Student: The target is a DUF4248 domain-containing protein from Bacteroidaceae: MKELIEEKKFEMRAYDKVELALLYCPGRSAESALKTLMRWIKQCQPLMQALGGIGYNVRRHRFLRQEVEQIVRHLGEP

The starting antibody Fv, each chain numbered sequentially, is: VH: QVQLQESGPGLVKPSETLSLTCTVSGFSVSAFDWHWVRQAPGKGLEWLGVIHSDEDTDYNTPFTSRLTISVDTSKNQFSLKLSSVTAADTAVYYCARFLPPALDHWGQGTLVTVSS VL: EIVLTQSPDFQSVTPKEKVTITCRASQSVRKMLHWYQQKPDQSPKLLIKHSSTLESGIPSRFSGSGSGTDFTLTINSLEAEDAATYYCQQSRGQILTFGQGTKLEIK

Predicted complex (target, then binder):
Amino acid sequence: MKELIEEKKFEMRAYDKVELALLYCPGRSAESALKTLMRWIKQCQPLMQALGGIGYNVRRHRFLRQEVEQIVRHLGEP
Amino acid sequence: QVQLQESGPGLVKPSETLSLTCTVSGFSVSAFDWHWVRQAPGKGLEWLGVIHSDEDTDYNTPFTSRLTISVDTSKNQFSLKLSSVTAADTAVYYCARFLPPALDHWGQGTLVTVSS
Amino acid sequence: EIVLTQSPDFQSVTPKEKVTITCRASQSVRKMLHWYQQKPDQSPKLLIKHSSTLESGIPSRFSGSGSGTDFTLTINSLEAEDAATYYCQQSRGQILTFGQGTKLEIK
């Protein structure tokens, strides 16, 4: 089922990293959006510490729900 | 504590290149994204561009042909060069740190006057 | 380019009163809207980030709200030191933009 192109309310769930990045950085390529989101996360030391504390794996292609909660807590809702 | 200080000539002749440096203390210049913003006398704030921690740059559309932002990690500085200046480029120039999602630290600003 | 339009451009206000400043975006910025205070001859200072999050060290009389295209900065019980120009700024676009500013003066 294809999602309509409306601005939906943000859902707190697991996301592919690219999927979440495009919510924060709409209108950019997947590569550019992901690069930007990962840069913002790295620049926020309290967020990096929180992710480390819940077992964040940088090589995984998804953010787990708990990781998305931490990202939103520190960077704000997309 | 992050501190930012702009430096450079306060007077630049028309058609020449305006060159400013922002000295960063408290953190490594390679750890964050760094922005330039200017304010013409009596006017509002105008975003010029950013150098990201990976040294990629983004420039505001009117400045893409004239603006260069660069970083010198050995001096913990980043710099602005604006070529072919006119009187319309007279402004206070600010450097600022981006800590997602906003610009949380700003320099004191330095006035640059473009005049013959 | 996302244009931000503030209202009013200028307001003369009485201490202890509530002040409301608005910012309207030409297209949705969701919650990527931030507020800065600039006192005369000073650099801008971040007040509120992400529409409603108060920056550390900012008095609680400041608050922000809004999402999408319509945003509000509120100063509850204005103090004399709040005389300044206030700017909204969006970071949803790759090109950052500021509103034109709202100047507050104390009667």

Tutor: All structures and outcomes here are computed predictions, untested by experiment.

Student: What comes of F to L at heavy position 98 with S to V at light position 28?

Tutor: Predicted affinity is lower, so the start remains our reference. Heavy F98 rests against target W40, which the smaller leucine only grazes. Valine lacks the hydroxyl with which light S28 hydrogen-bonds to target E7. Either loss could be responsible.

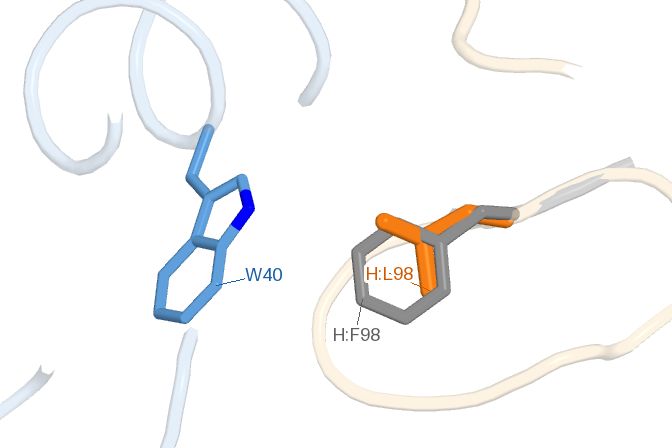
F to L at heavy position 98 beside target W40, with the old side chain gray, the new orange and target residues blue. Each close-up shows one of several predicted models, with close polar atoms joined by dashes; some don't hold up in repeat predictions, and the text doesn't count them.

Student: And P to R at heavy position 101?

Tutor: This edit is predicted to strengthen binding, and the candidate becomes the reference. Proline scarcely reaches target L75, whereas arginine lies against Y24, W40 and L75 and hydrogen-bonds to the L75 backbone. Its long stem and polar tip probably suit this patch, outweighing contacts lost by heavy P100 and light H50.

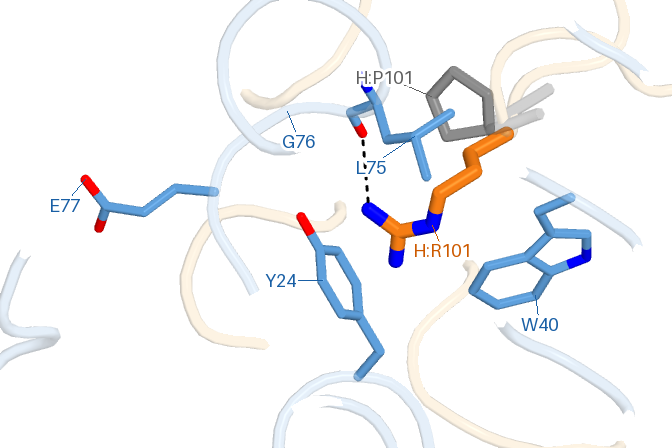
P to R at heavy position 101, with target Y24, W40 and L75.

Student: What about R to L at light position 30 with R to S at light position 92?

Tutor: That candidate is far inferior by the score. Both arginines form salt bridges with target E7, and light R30 also hydrogen-bonds to the backbone of target K8 and P78. Leucine offers only nonpolar contact with target P26 and P78, serine does little, and light S28 also lets go of E7.

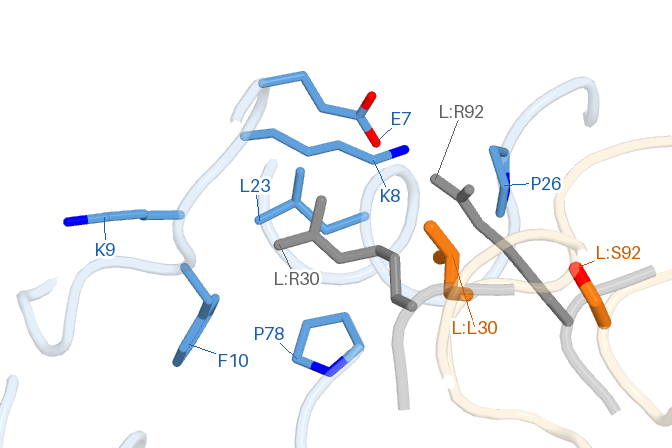
Light-chain edits R to L at position 30 and R to S at 92, with target E7, P26 and P78.

Student: Suppose the light chain instead takes R to G at position 30 and R to Y at position 92?

Tutor: Predicted affinity is again much lower than the reference's. Tyrosine retains contact with target P26, but glycine has no side chain to offer. Both double edits strip target E7 of its polar partners, a plausible shared cause, though neither isolates one arginine.

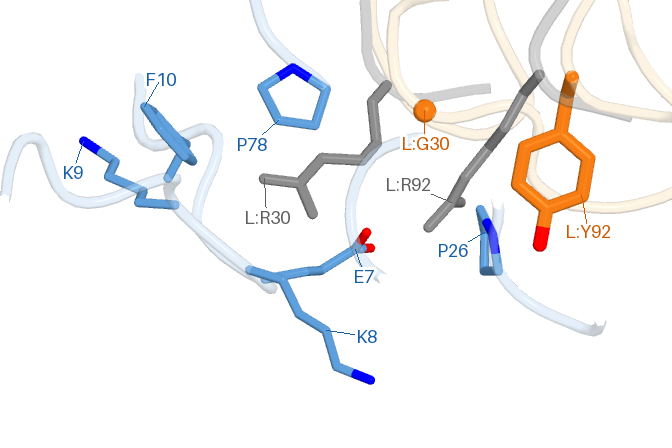
Light-chain edits R to G at position 30 and R to Y at 92, with target E7 and P26.

Student: How do D to E at heavy position 58 and P to A at heavy position 100 fare?

Tutor: Together they are superior by the score, and both enter the reference. The longer glutamate just reaches target R28, while alanine, like proline, only brushes target H74 and L75. These contacts do not explain the gain.

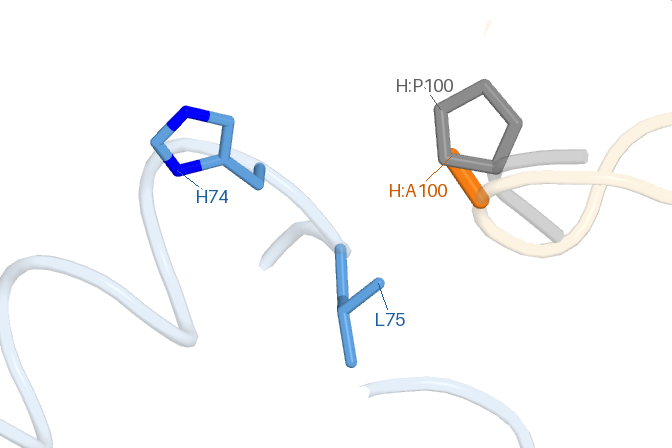
P to A at heavy position 100, near target H74 and L75.

Student: What about F to Q at heavy position 32 with H to W at heavy position 52?

Tutor: The pair is predicted to weaken binding greatly. Glutamine gives up most of phenylalanine's contact with target Q43. Tryptophan still meets target R39 but loses histidine's hydrogen bond, and heavy D33 fits less closely against R39. The larger ring may crowd this polar site, though either edit could be at fault.

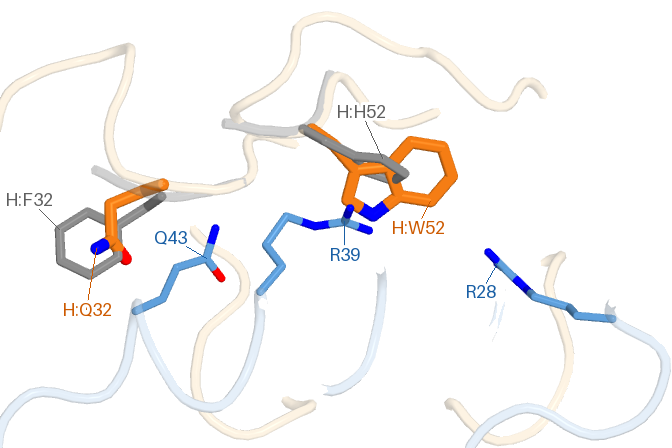
Heavy-chain edits F to Q at position 32 and H to W at 52, with target R39 and Q43.

Student: And M to W at light position 32?

Tutor: It is inferior by the score. Methionine only skims target E77, while tryptophan contacts Y24, W40 and P78 and hydrogen-bonds to the E77 backbone. However, light H50 loses its hydrogen bond to target L75, so the bulk may disturb its neighbors more than the added contacts repay.

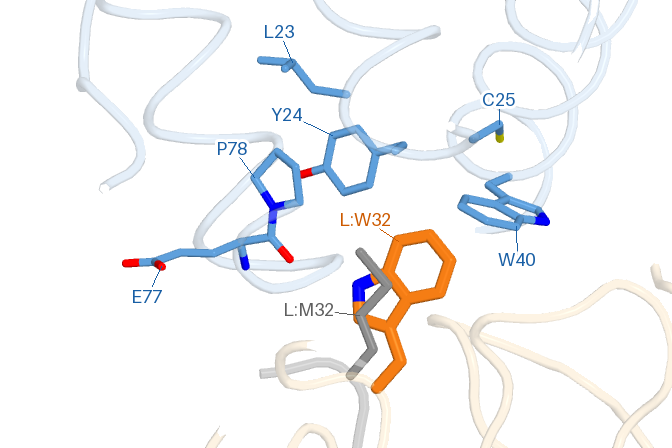
M to W at light position 32, among target Y24, W40, E77 and P78.

Student: What does F to Y at heavy position 98 do?

Tutor: Predicted affinity is about the same, and the reference stands. Either ring sits against target W40, so the extra hydroxyl appears tolerated without helping.

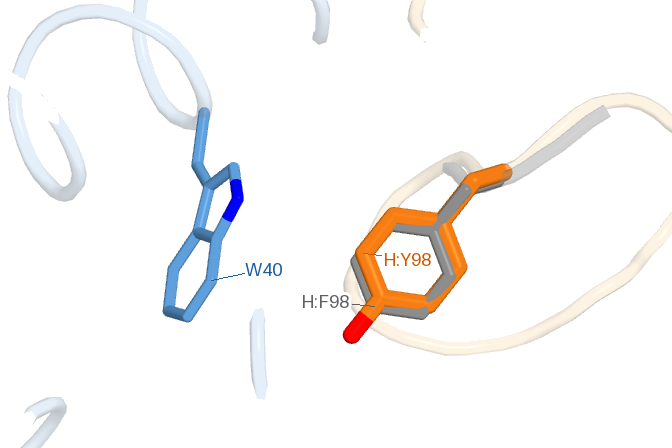
F to Y at heavy position 98, beside target W40.

Student: And E to V at heavy position 58?

Tutor: The candidate is roughly level by the score, so glutamate stays. Valine drops the faint contact with target R28, suggesting that it matters little.

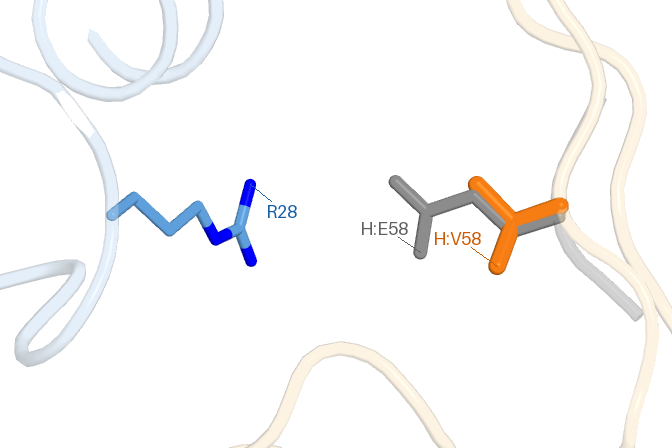
E to V at heavy position 58, near target R28.

Student: How about R to Y at light position 30 with H to L at light position 50?

Tutor: Binding is predicted to change little, and neither edit is kept. Hydrogen bonds to the target backbone at K8, P78 and L75 disappear, while tyrosine settles against target E7 and P26. Its broad ring may compensate.

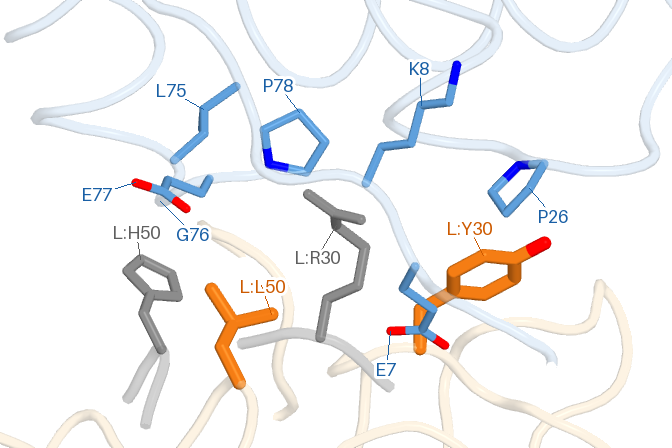
Light-chain edits R to Y at position 30 and H to L at 50, with target E7, P26 and L75.

Student: What of M to I at light position 32 with E to D at light position 55?

Tutor: By the score this is a near tie, leaving the reference unchanged. Isoleucine, like methionine, makes only glancing contact around target E77, and neither acid at light position 55 steadily engages the target.

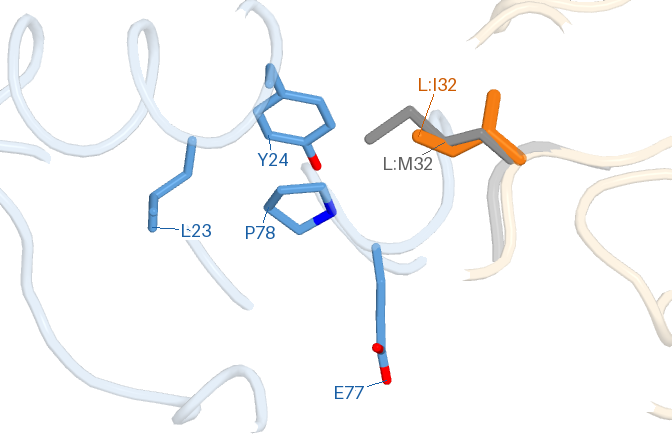
M to I at light position 32, near target E77 and P78.

Student: And R to K at light position 30 alone?

Tutor: Predicted affinity hardly moves, so arginine stays. Lysine keeps the positive charge near target E7 but loses the backbone hydrogen bonds to K8 and P78, which therefore seem dispensable.

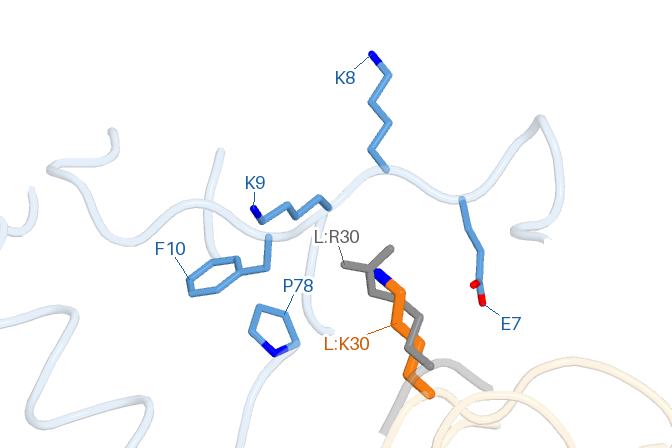
R to K at light position 30, with target E7, K8 and P78.

Student: What if R to K at light position 30 accompanies D to P at heavy position 33?

Tutor: Predicted affinity is far lower. Since lysine alone is tolerated, proline is the likely cause. It removes aspartate's salt bridge to target R39 and hydrogen bond to Q43, and may constrain the loop. The antibody shifts: heavy D56 gains a salt bridge to target R39, but heavy D54 loses its bridge to target K35.

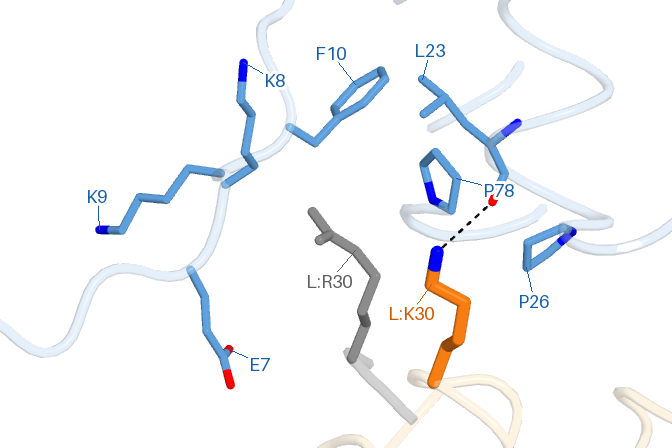
R to K at light position 30, with target E7, P26 and P78.

Student: What about D to K at heavy position 56?

Tutor: It is comparable by the score and is not carried forward. Reversing the charge removes a salt bridge to target K35, perhaps at little cost because heavy D54 also pairs with that lysine.

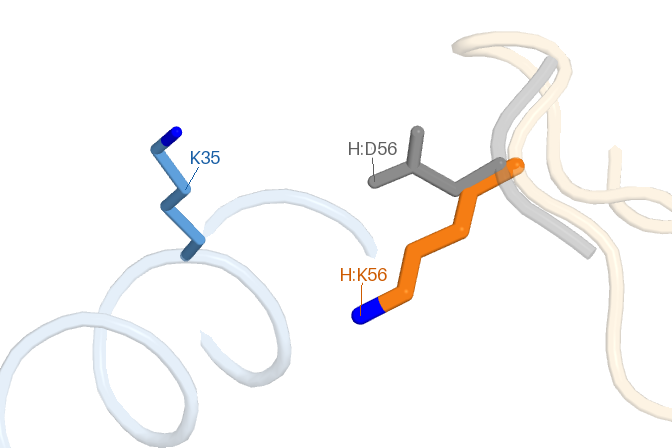
D to K at heavy position 56, near target K35.

Student: And M to A at light position 32 with G to T at light position 93?

Tutor: Predicted affinity is higher, making this the reference. Neither new residue holds a lasting contact with the target, but light R92 gains a hydrogen bond to the backbone of target L23. Alanine may free space, or threonine may steady the loop; their effects cannot be separated.

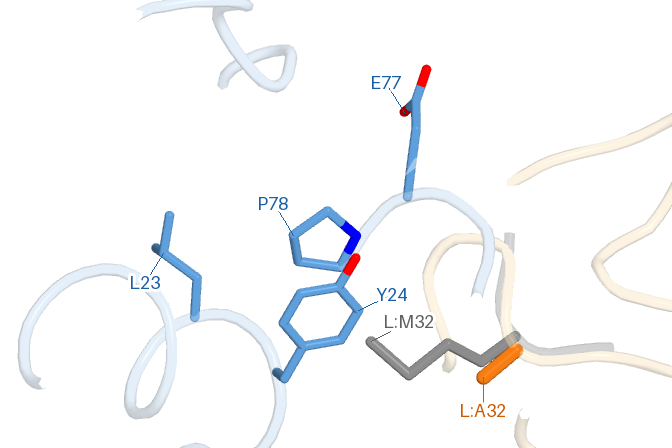
M to A at light position 32, with target L23, Y24, E77 and P78.

Student: Which candidate is best overall?

Tutor: That one, far superior to the start by the score. It carries heavy E58, A100 and R101, with light A32 and T93: VH: QVQLQESGPGLVKPSETLSLTCTVSGFSVSAFDWHWVRQAPGKGLEWLGVIHSDEDTEYNTPFTSRLTISVDTSKNQFSLKLSSVTAADTAVYYCARFLARALDHWGQGTLVTVSS VL: EIVLTQSPDFQSVTPKEKVTITCRASQSVRKALHWYQQKPDQSPKLLIKHSSTLESGIPSRFSGSGSGTDFTLTINSLEAEDAATYYCQQSRTQILTFGQGTKLEIK

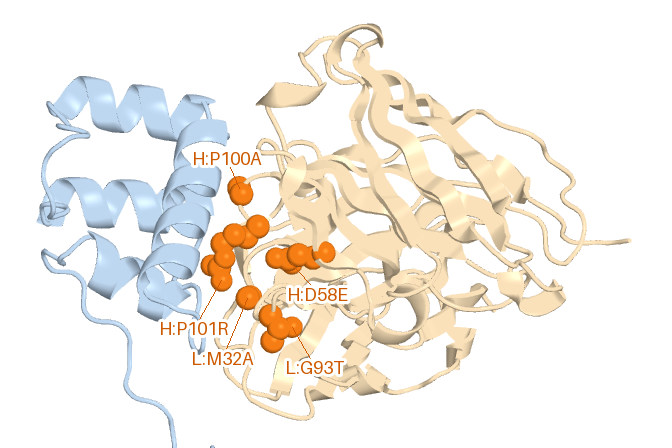
The final complex, with the target pale blue, the binder pale orange and side chains differing from the start as orange spheres.

Student: So what does this target want from a binder?

Tutor: On the heavy chain, the predictions favor arginine at position 101 reaching target Y24, W40 and L75, and an aromatic ring at 98 against W40. They favor heavy D33 and H52 as polar partners for target R39, heavy F32 beside target Q43, and probably an acid near target K35. Heavy positions 56 and 58 tolerate change.

On the light chain, they favor a positive or aromatic side chain at position 30 near target E7, light R92 beside target L23 and P26, and a small alanine at 32 together with threonine at 93. They argue against replacing light R30 and R92 together, tryptophan at light position 32, and proline at heavy position 33.